The target is a DinB family protein from a Chloroflexota bacterium.

Target sequence: MIEERKSPLIYHLSSLIFVPIIRASRVLRNAARKGIMPRGGGEMANPESVDEIRSKLETERAKLRAAIADTPRDAMLRPFGDGGWSIKDILAHIAMAEQVNVQFAKLMVAKEAPLQLREFAAAYPDFPGEFELDKFNAWMTERWRVKSLEEILAALNDARADTLAWLATLTPAQLERTGEHAVWGKQSVRGMLRILVIHDKFHRGDIEKRKK

Starting minibinder, 76 residues: LNEAAKAMIKSQGSVDLSQFERDLEKIAYIIAVMREEIKKLGLNKKEKKEVLKKILEINGLEVEDDDLDVIVELMQ

Here is the predicted structure of the unmutated complex.
């Protein structure tokens, strides 16, 4: 019996690499175009500083590392029932999503006008054909699926180290720069970095469920 | 919570999450569907957080209080 190993489900579900809400992008696209809001009646908390964001990124990555520290290799690779993702697959997603989101944020800092999708696509010249988000997510997922566990663990370390080194260079003004993303709408650099914090935390929860 | 918020939660708070594998996907979808309806209510940050928490609970999801704070801020 010859069995084809590709799963269409992996391609579609793993396409949420940029923002947890990509699957709802049609609804968010409309909402984000109207995302310039009047400020509410309350003048609330100060925006998080570089140091506060850095501290949270370090803390959540340390918790993620602790969650896998003594997990056997076979447990890391074993597919699980709520969608077939192994712990390795989740870690690959975390590393990939960080690299891509940080690349987008770096372009937002470098540009004094709102970032256009075509400008982001130029950072990925190897992407075949016309840029389209679902095709890009599938293409990126395929590139990461073939990596070894060791390569993925190294990429986790390297991606976070790069993020933290870059974050240390940012001014408060640079944190406020924005991009118009076809999926997310208007997002600030600060907002994208805060997404990375909760992205680690929530996927650590997915990993914990797989260990029990 | 005012009566408009309670009515919105009851009429629109339950969503079909059967297509999603992971809690983060489910949470993201709920946020995407509910974001504009929550904004229409004219709530302060604390009230938005309470509404979001109730919607997540209706859908069988738990999110820690600190995470709700971040999510509410990212919703604009």

Every structure and change in binding described here is a prediction, not a measurement.

## Round 1: positions 28 and 76

What happens on changing the binder's alanine 28 to leucine and glutamine 76 to glutamate? The pair is computed to be neutral, so the starting design remains the reference, the best so far. Leu28 reaches target Trp184, but the binder shifts and its Leu74 leaves target Gly191. Neither residue at loop position 76 makes steady contact.

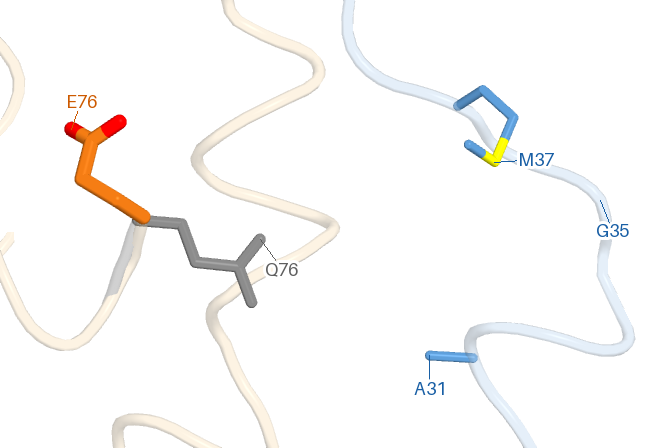
Glutamine 76 (gray) to glutamate (orange), with target Ala31, Gly35 and Met37 in blue. These views use one predicted model apiece and draw its polar contacts as dashes; the discussion ignores those that don't recur across predictions.

## Round 2: positions 19 and 25

How about glutamine 19 to lysine with glutamate 25 to aspartate? Predicted binding is about the same, and neither swap is kept. Lys19 meets target Pro8, while position 25 lets go of target Leu16. The repositioned binder also reaches target Val183 and Trp184, to no evident benefit.

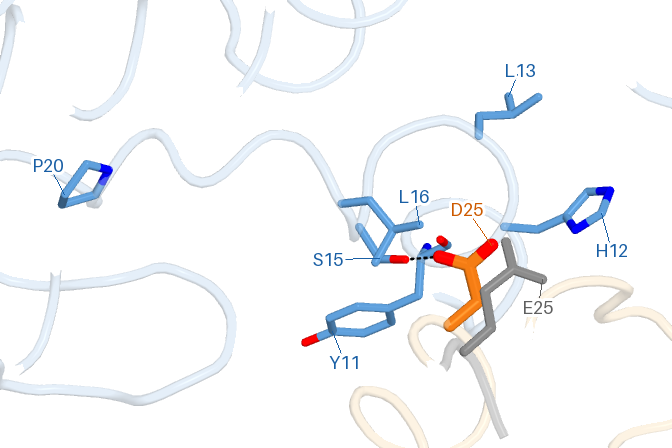
Glutamate 25 to aspartate, with target His12, Ser15 and Leu16.

## Round 3: positions 21 and 29

What follows from glutamate 21 to phenylalanine and tyrosine 29 to lysine? The variant is expected to bind much like the reference, which stays. Phe21 retains target Asp82 but loses Leu13, perhaps offsetting new contacts from binder Lys29 and Phe20 to target Ile17 and Leu16, respectively.

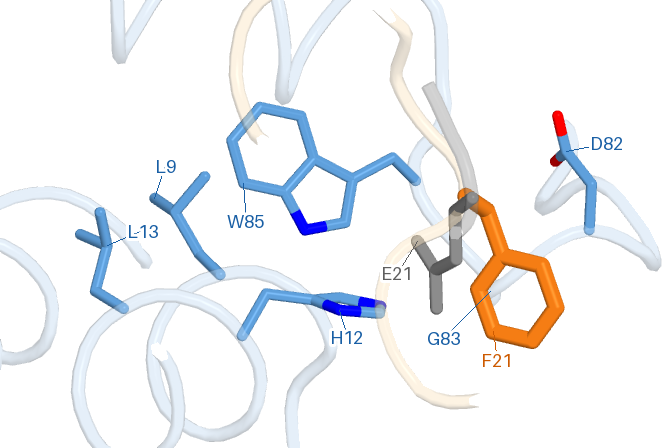
Glutamate 21 to phenylalanine, with target Leu13, Asp82 and Trp85.

## Round 4: positions 27 and 29

How does the binder's second helix take isoleucine 27 to leucine and tyrosine 29 to histidine? Together they are computed to be unfavorable. Ile27 rests against target Phe202 in the reference, whereas Tyr29 only grazes the target. Isoleucine's shape may matter, but the variant cannot be placed reliably and either swap could be responsible.

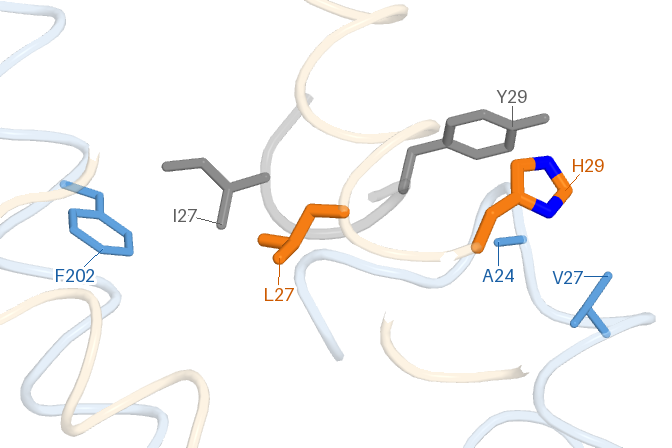
Isoleucine 27 to leucine and tyrosine 29 to histidine, overlaid on the reference pose, with target Ala24, Val27 and Phe202.

## Round 5: positions 24 and 73

What of leucine 24 to histidine with glutamate 73 to glutamine? This is expected to be a weaker binder, and its placement is uncertain. In the reference, Leu24 lies against target His199, Phe202 and His203, and Glu73 forms a salt bridge with target Arg194. Added polarity at the first site or lost charge at the second could explain the decline.

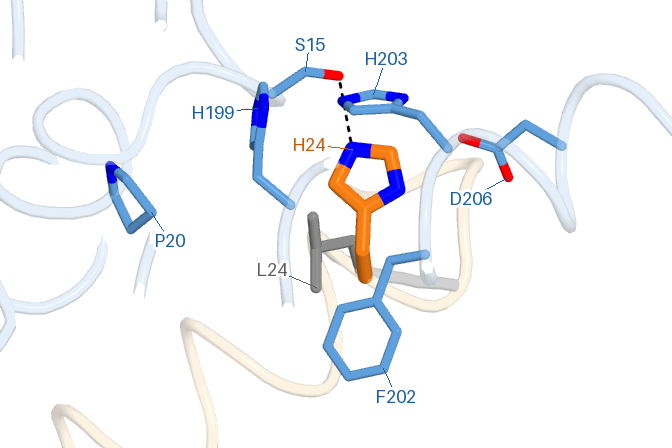
Leucine 24 to histidine, with target His199, Phe202 and His203.

## Round 6: positions 23 and 67

What comes of aspartate 23 to asparagine and aspartate 67 to asparagine? The double swap is computed to be unfavorable. The binder's Asp23 pairs with target Lys209, and its Asp67 with target Lys201. Asparagine is similar in size but uncharged, so lost salt bridges are a likely cause, though no dependable structure confirms it.

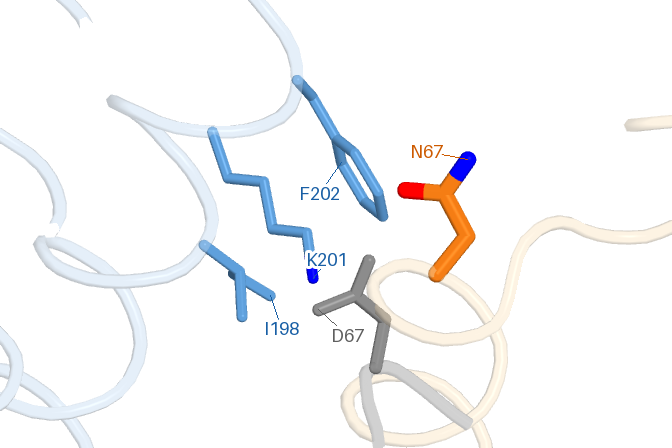
Aspartate 67 to asparagine, overlaid on the reference pose, with target Ile198, Lys201 and Phe202.

## Round 7: position 28

What does alanine 28 to leucine do alone? It is computed to make little difference and is set aside. As in round 1, Leu28 gains target Trp184 while binder Leu74 loses target Gly191, so the larger side chain may simply trade one contact for another.

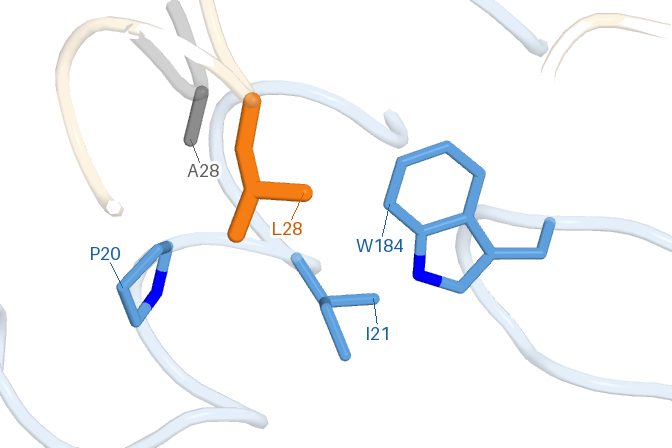
Alanine 28 to leucine, with target Pro20, Ile21 and Trp184.

## Round 8: position 73

How does glutamate 73 to phenylalanine fare? A weaker binder is expected. The variant has no trustworthy pose, but an uncharged ring cannot replace the salt bridge to target Arg194. Since this swap comes alone, it suggests that the acid is useful here.

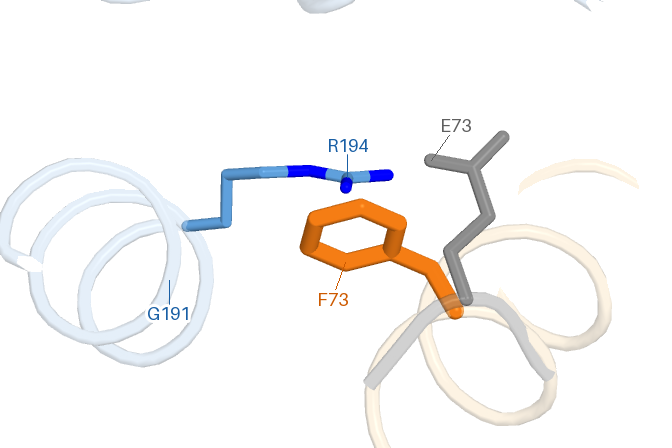
Glutamate 73 to phenylalanine, overlaid on the reference pose, with target Gly191 and Arg194.

## Round 9: positions 24 and 27

Where do leucine 24 to lysine and isoleucine 27 to tyrosine lead? The combination is computed to be unfavorable. Both original side chains touch target Phe202, whose nonpolar ring probably suits a buried charge or a bulkier, more polar neighbor less well. The variant's pose is too uncertain to tell.

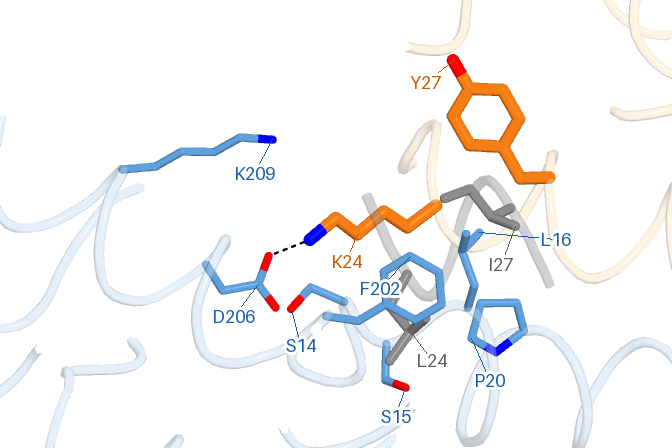
Leucine 24 to lysine and isoleucine 27 to tyrosine, with target Leu16, Phe202 and Asp206.

## Round 10: positions 32 and 35

What is the effect of alanine 32 to glycine with arginine 35 to lysine? Expected binding hardly changes, and the reference stands. Position 32 only brushes the target either way, and Lys35 gives up the arginine's contact with target Leu28, which therefore seems to contribute little.

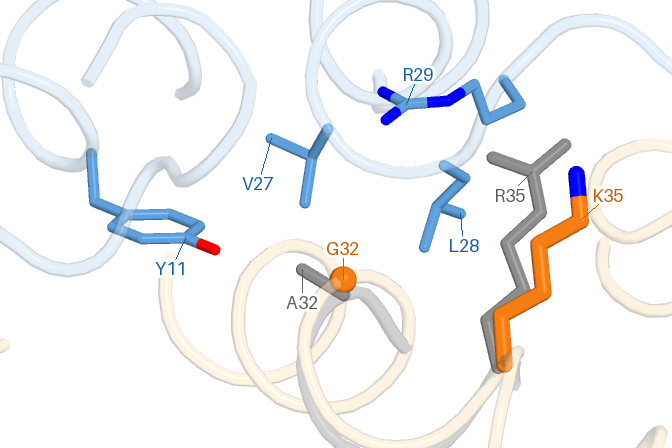
Alanine 32 to glycine and arginine 35 to lysine, with the old binder overlaid on the new pose beside target Val27, Leu28 and Arg29.

## Round 11: position 25

And glutamate 25 to aspartate by itself? The swap is computed to be neutral and is not adopted. The shorter acid exchanges packing against target Leu16 for contact with target Ser15, including a hydrogen bond to its backbone, apparently an even trade.

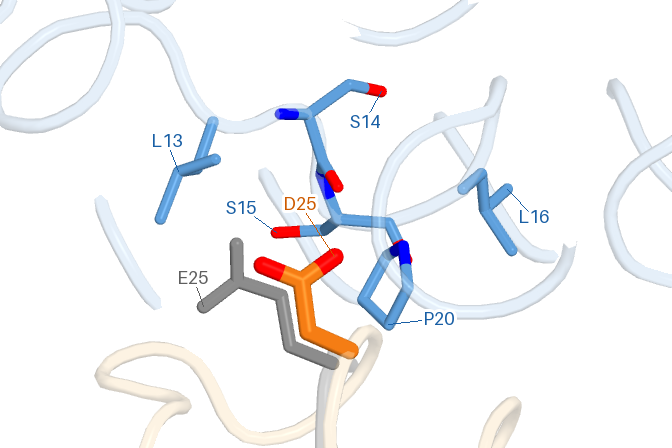
Glutamate 25 to aspartate, with target Ser15 and Leu16.

## Round 12: positions 24 and 71

What happens with leucine 24 to phenylalanine and isoleucine 71 to phenylalanine? The result is expected to be a far stronger binder and becomes the reference.

Phe24 keeps target His199 and Phe202, leaves His203, and adds Trp184 and Ile198. On the binder's fourth helix, Ile71 only skims target Ile198, whereas Phe71 settles against both Ile198 and Phe202. The pose shifts, also bringing binder Ala28 to target Trp184. Rings from two helices plausibly cover this largely hydrophobic patch more fully, though neither swap can be credited alone.

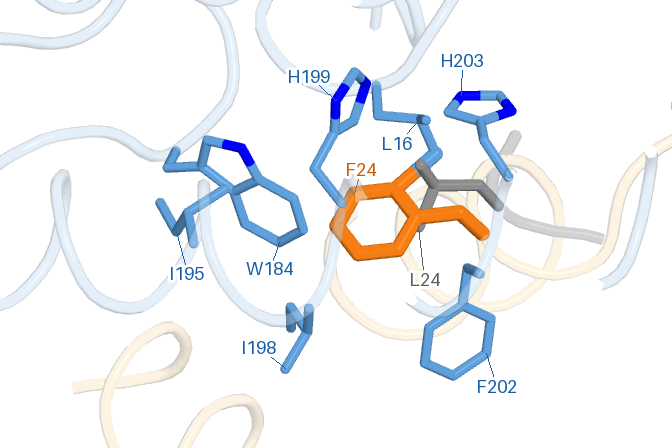
Leucine 24 to phenylalanine, with target Trp184, Ile198, His199 and Phe202.

## Round 13: position 73

How does this reference respond to glutamate 73 to aspartate? The swap is computed to be favorable and is carried forward. After the shift in round 12, Glu73 scarcely meets target Arg194; with Asp73, the binder moves again and the salt bridge returns. The shorter side chain seems to place the same charge better for this pose.

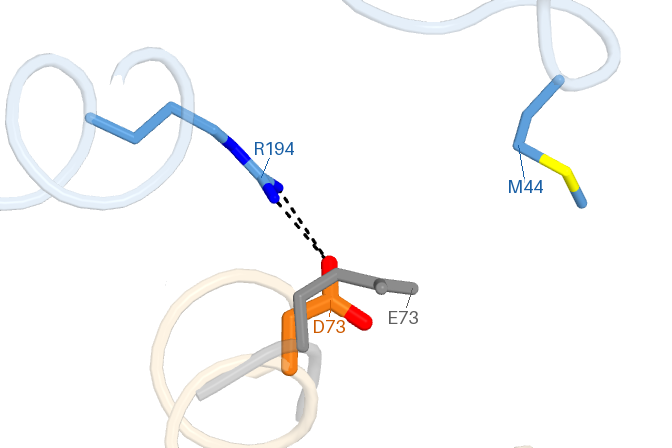
Glutamate 73 to aspartate, with target Met44 and Arg194.

## Round 14: positions 25 and 74

What about glutamate 25 to aspartate together with leucine 74 to valine? A stronger binder is expected, and both swaps enter the reference. Val74 preserves the contacts with target Trp184 and Ile195 and the backbone hydrogen bond to Gln187, while adding packing against Gln187 and Gly191. Asp25 merely brushes target Ser15. The compact valine may let the fourth helix sit closer, although this round does not separate the two swaps.

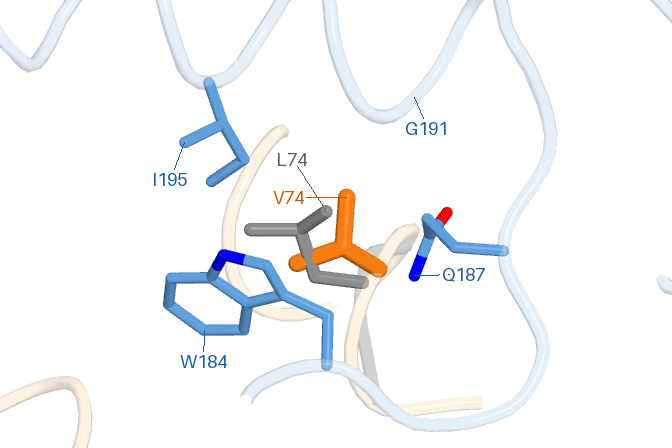
Leucine 74 to valine, with the old binder overlaid on the new pose beside target Trp184, Gln187, Gly191 and Ile195.

## Round 15: positions 29 and 74

What results from tyrosine 29 to histidine and valine 74 to leucine? The pair is computed to be unfavorable and is dropped. Leu74 lacks the valine's contact with target Gly191, and binder Phe71 and Asp73 lose packing against target Ile195 and Arg194, respectively. This fits a preference for valine, but His29, which only grazes target Pro20, also appears in round 4 and may share the blame.

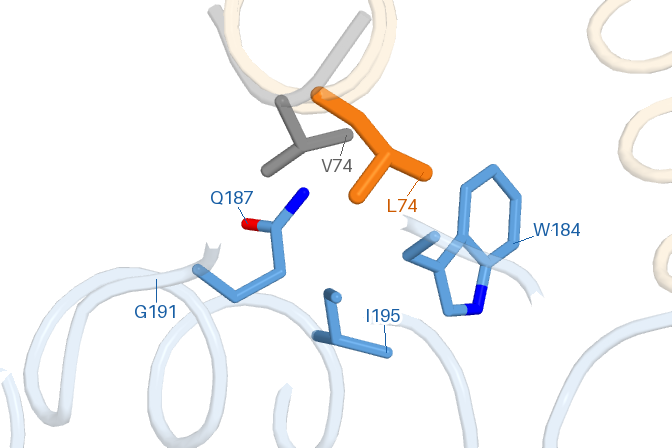
Valine 74 to leucine, with target Trp184, Gln187, Gly191 and Ile195.

## Round 16: positions 25 and 71

How do aspartate 25 to glutamine and phenylalanine 71 to tryptophan fare? The variant is expected to be a far weaker binder, so the reference holds. Trp71 keeps target Trp184 and Ile198 but loses Ile195 and Phe202, and binder Val74 no longer packs against target Gln187 or Gly191. The larger ring may push the helix out of place, though a role for Gln25, now against target Ser14, cannot be excluded.

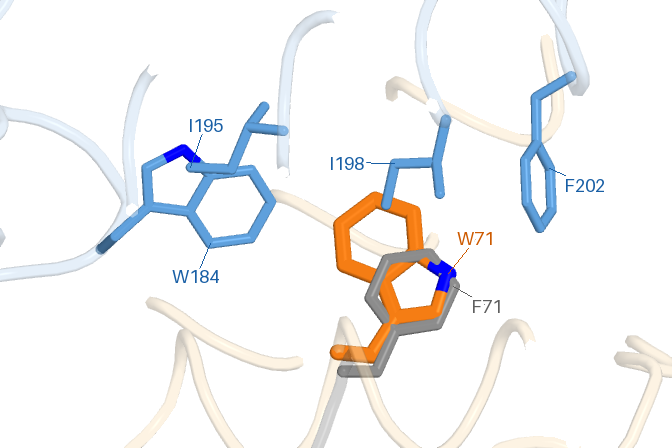
Phenylalanine 71 to tryptophan, with target Trp184, Ile195, Ile198 and Phe202.

## What this target wants

The best design comes from round 14. It carries Phe24, Asp25, Phe71, Asp73 and Val74, has a confidently modelled interface, and is expected to be a far stronger binder than the start.

Its sequence: LNEAAKAMIKSQGSVDLSQFERDFDKIAYIIAVMREEIKKLGLNKKEKKEVLKKILEINGLEVEDDDLDVFVDVMQ

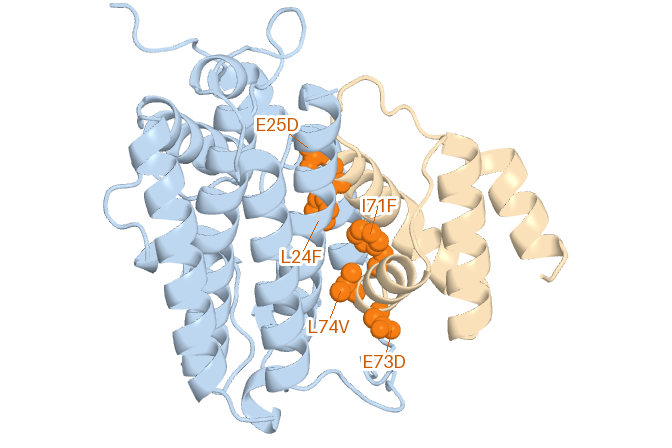
The final complex, with the target pale blue, the binder pale orange and side chains that differ from the start as orange spheres.

The predictions favor hydrophobic cover for target Trp184, Ile195, Ile198 and Phe202. The binder supplies it with phenylalanines at 24 and 71, isoleucine at 27 and a compact valine at 74, although the evidence for each comes from paired swaps. Around this patch they favor acids facing the target's basic residues: aspartate at 73 for Arg194 and, less certainly, aspartate at 67 for Lys201.

Extra contacts from binder positions 19, 25 and 28 bring no clear predicted gain. The computed outcomes argue against removing the charge at 73 and, with the caution that paired swaps require, against polar or charged residues at 24, replacing isoleucine at 27, histidine at 29, neutralizing 23 and 67 together, and a ring as large as tryptophan at 71.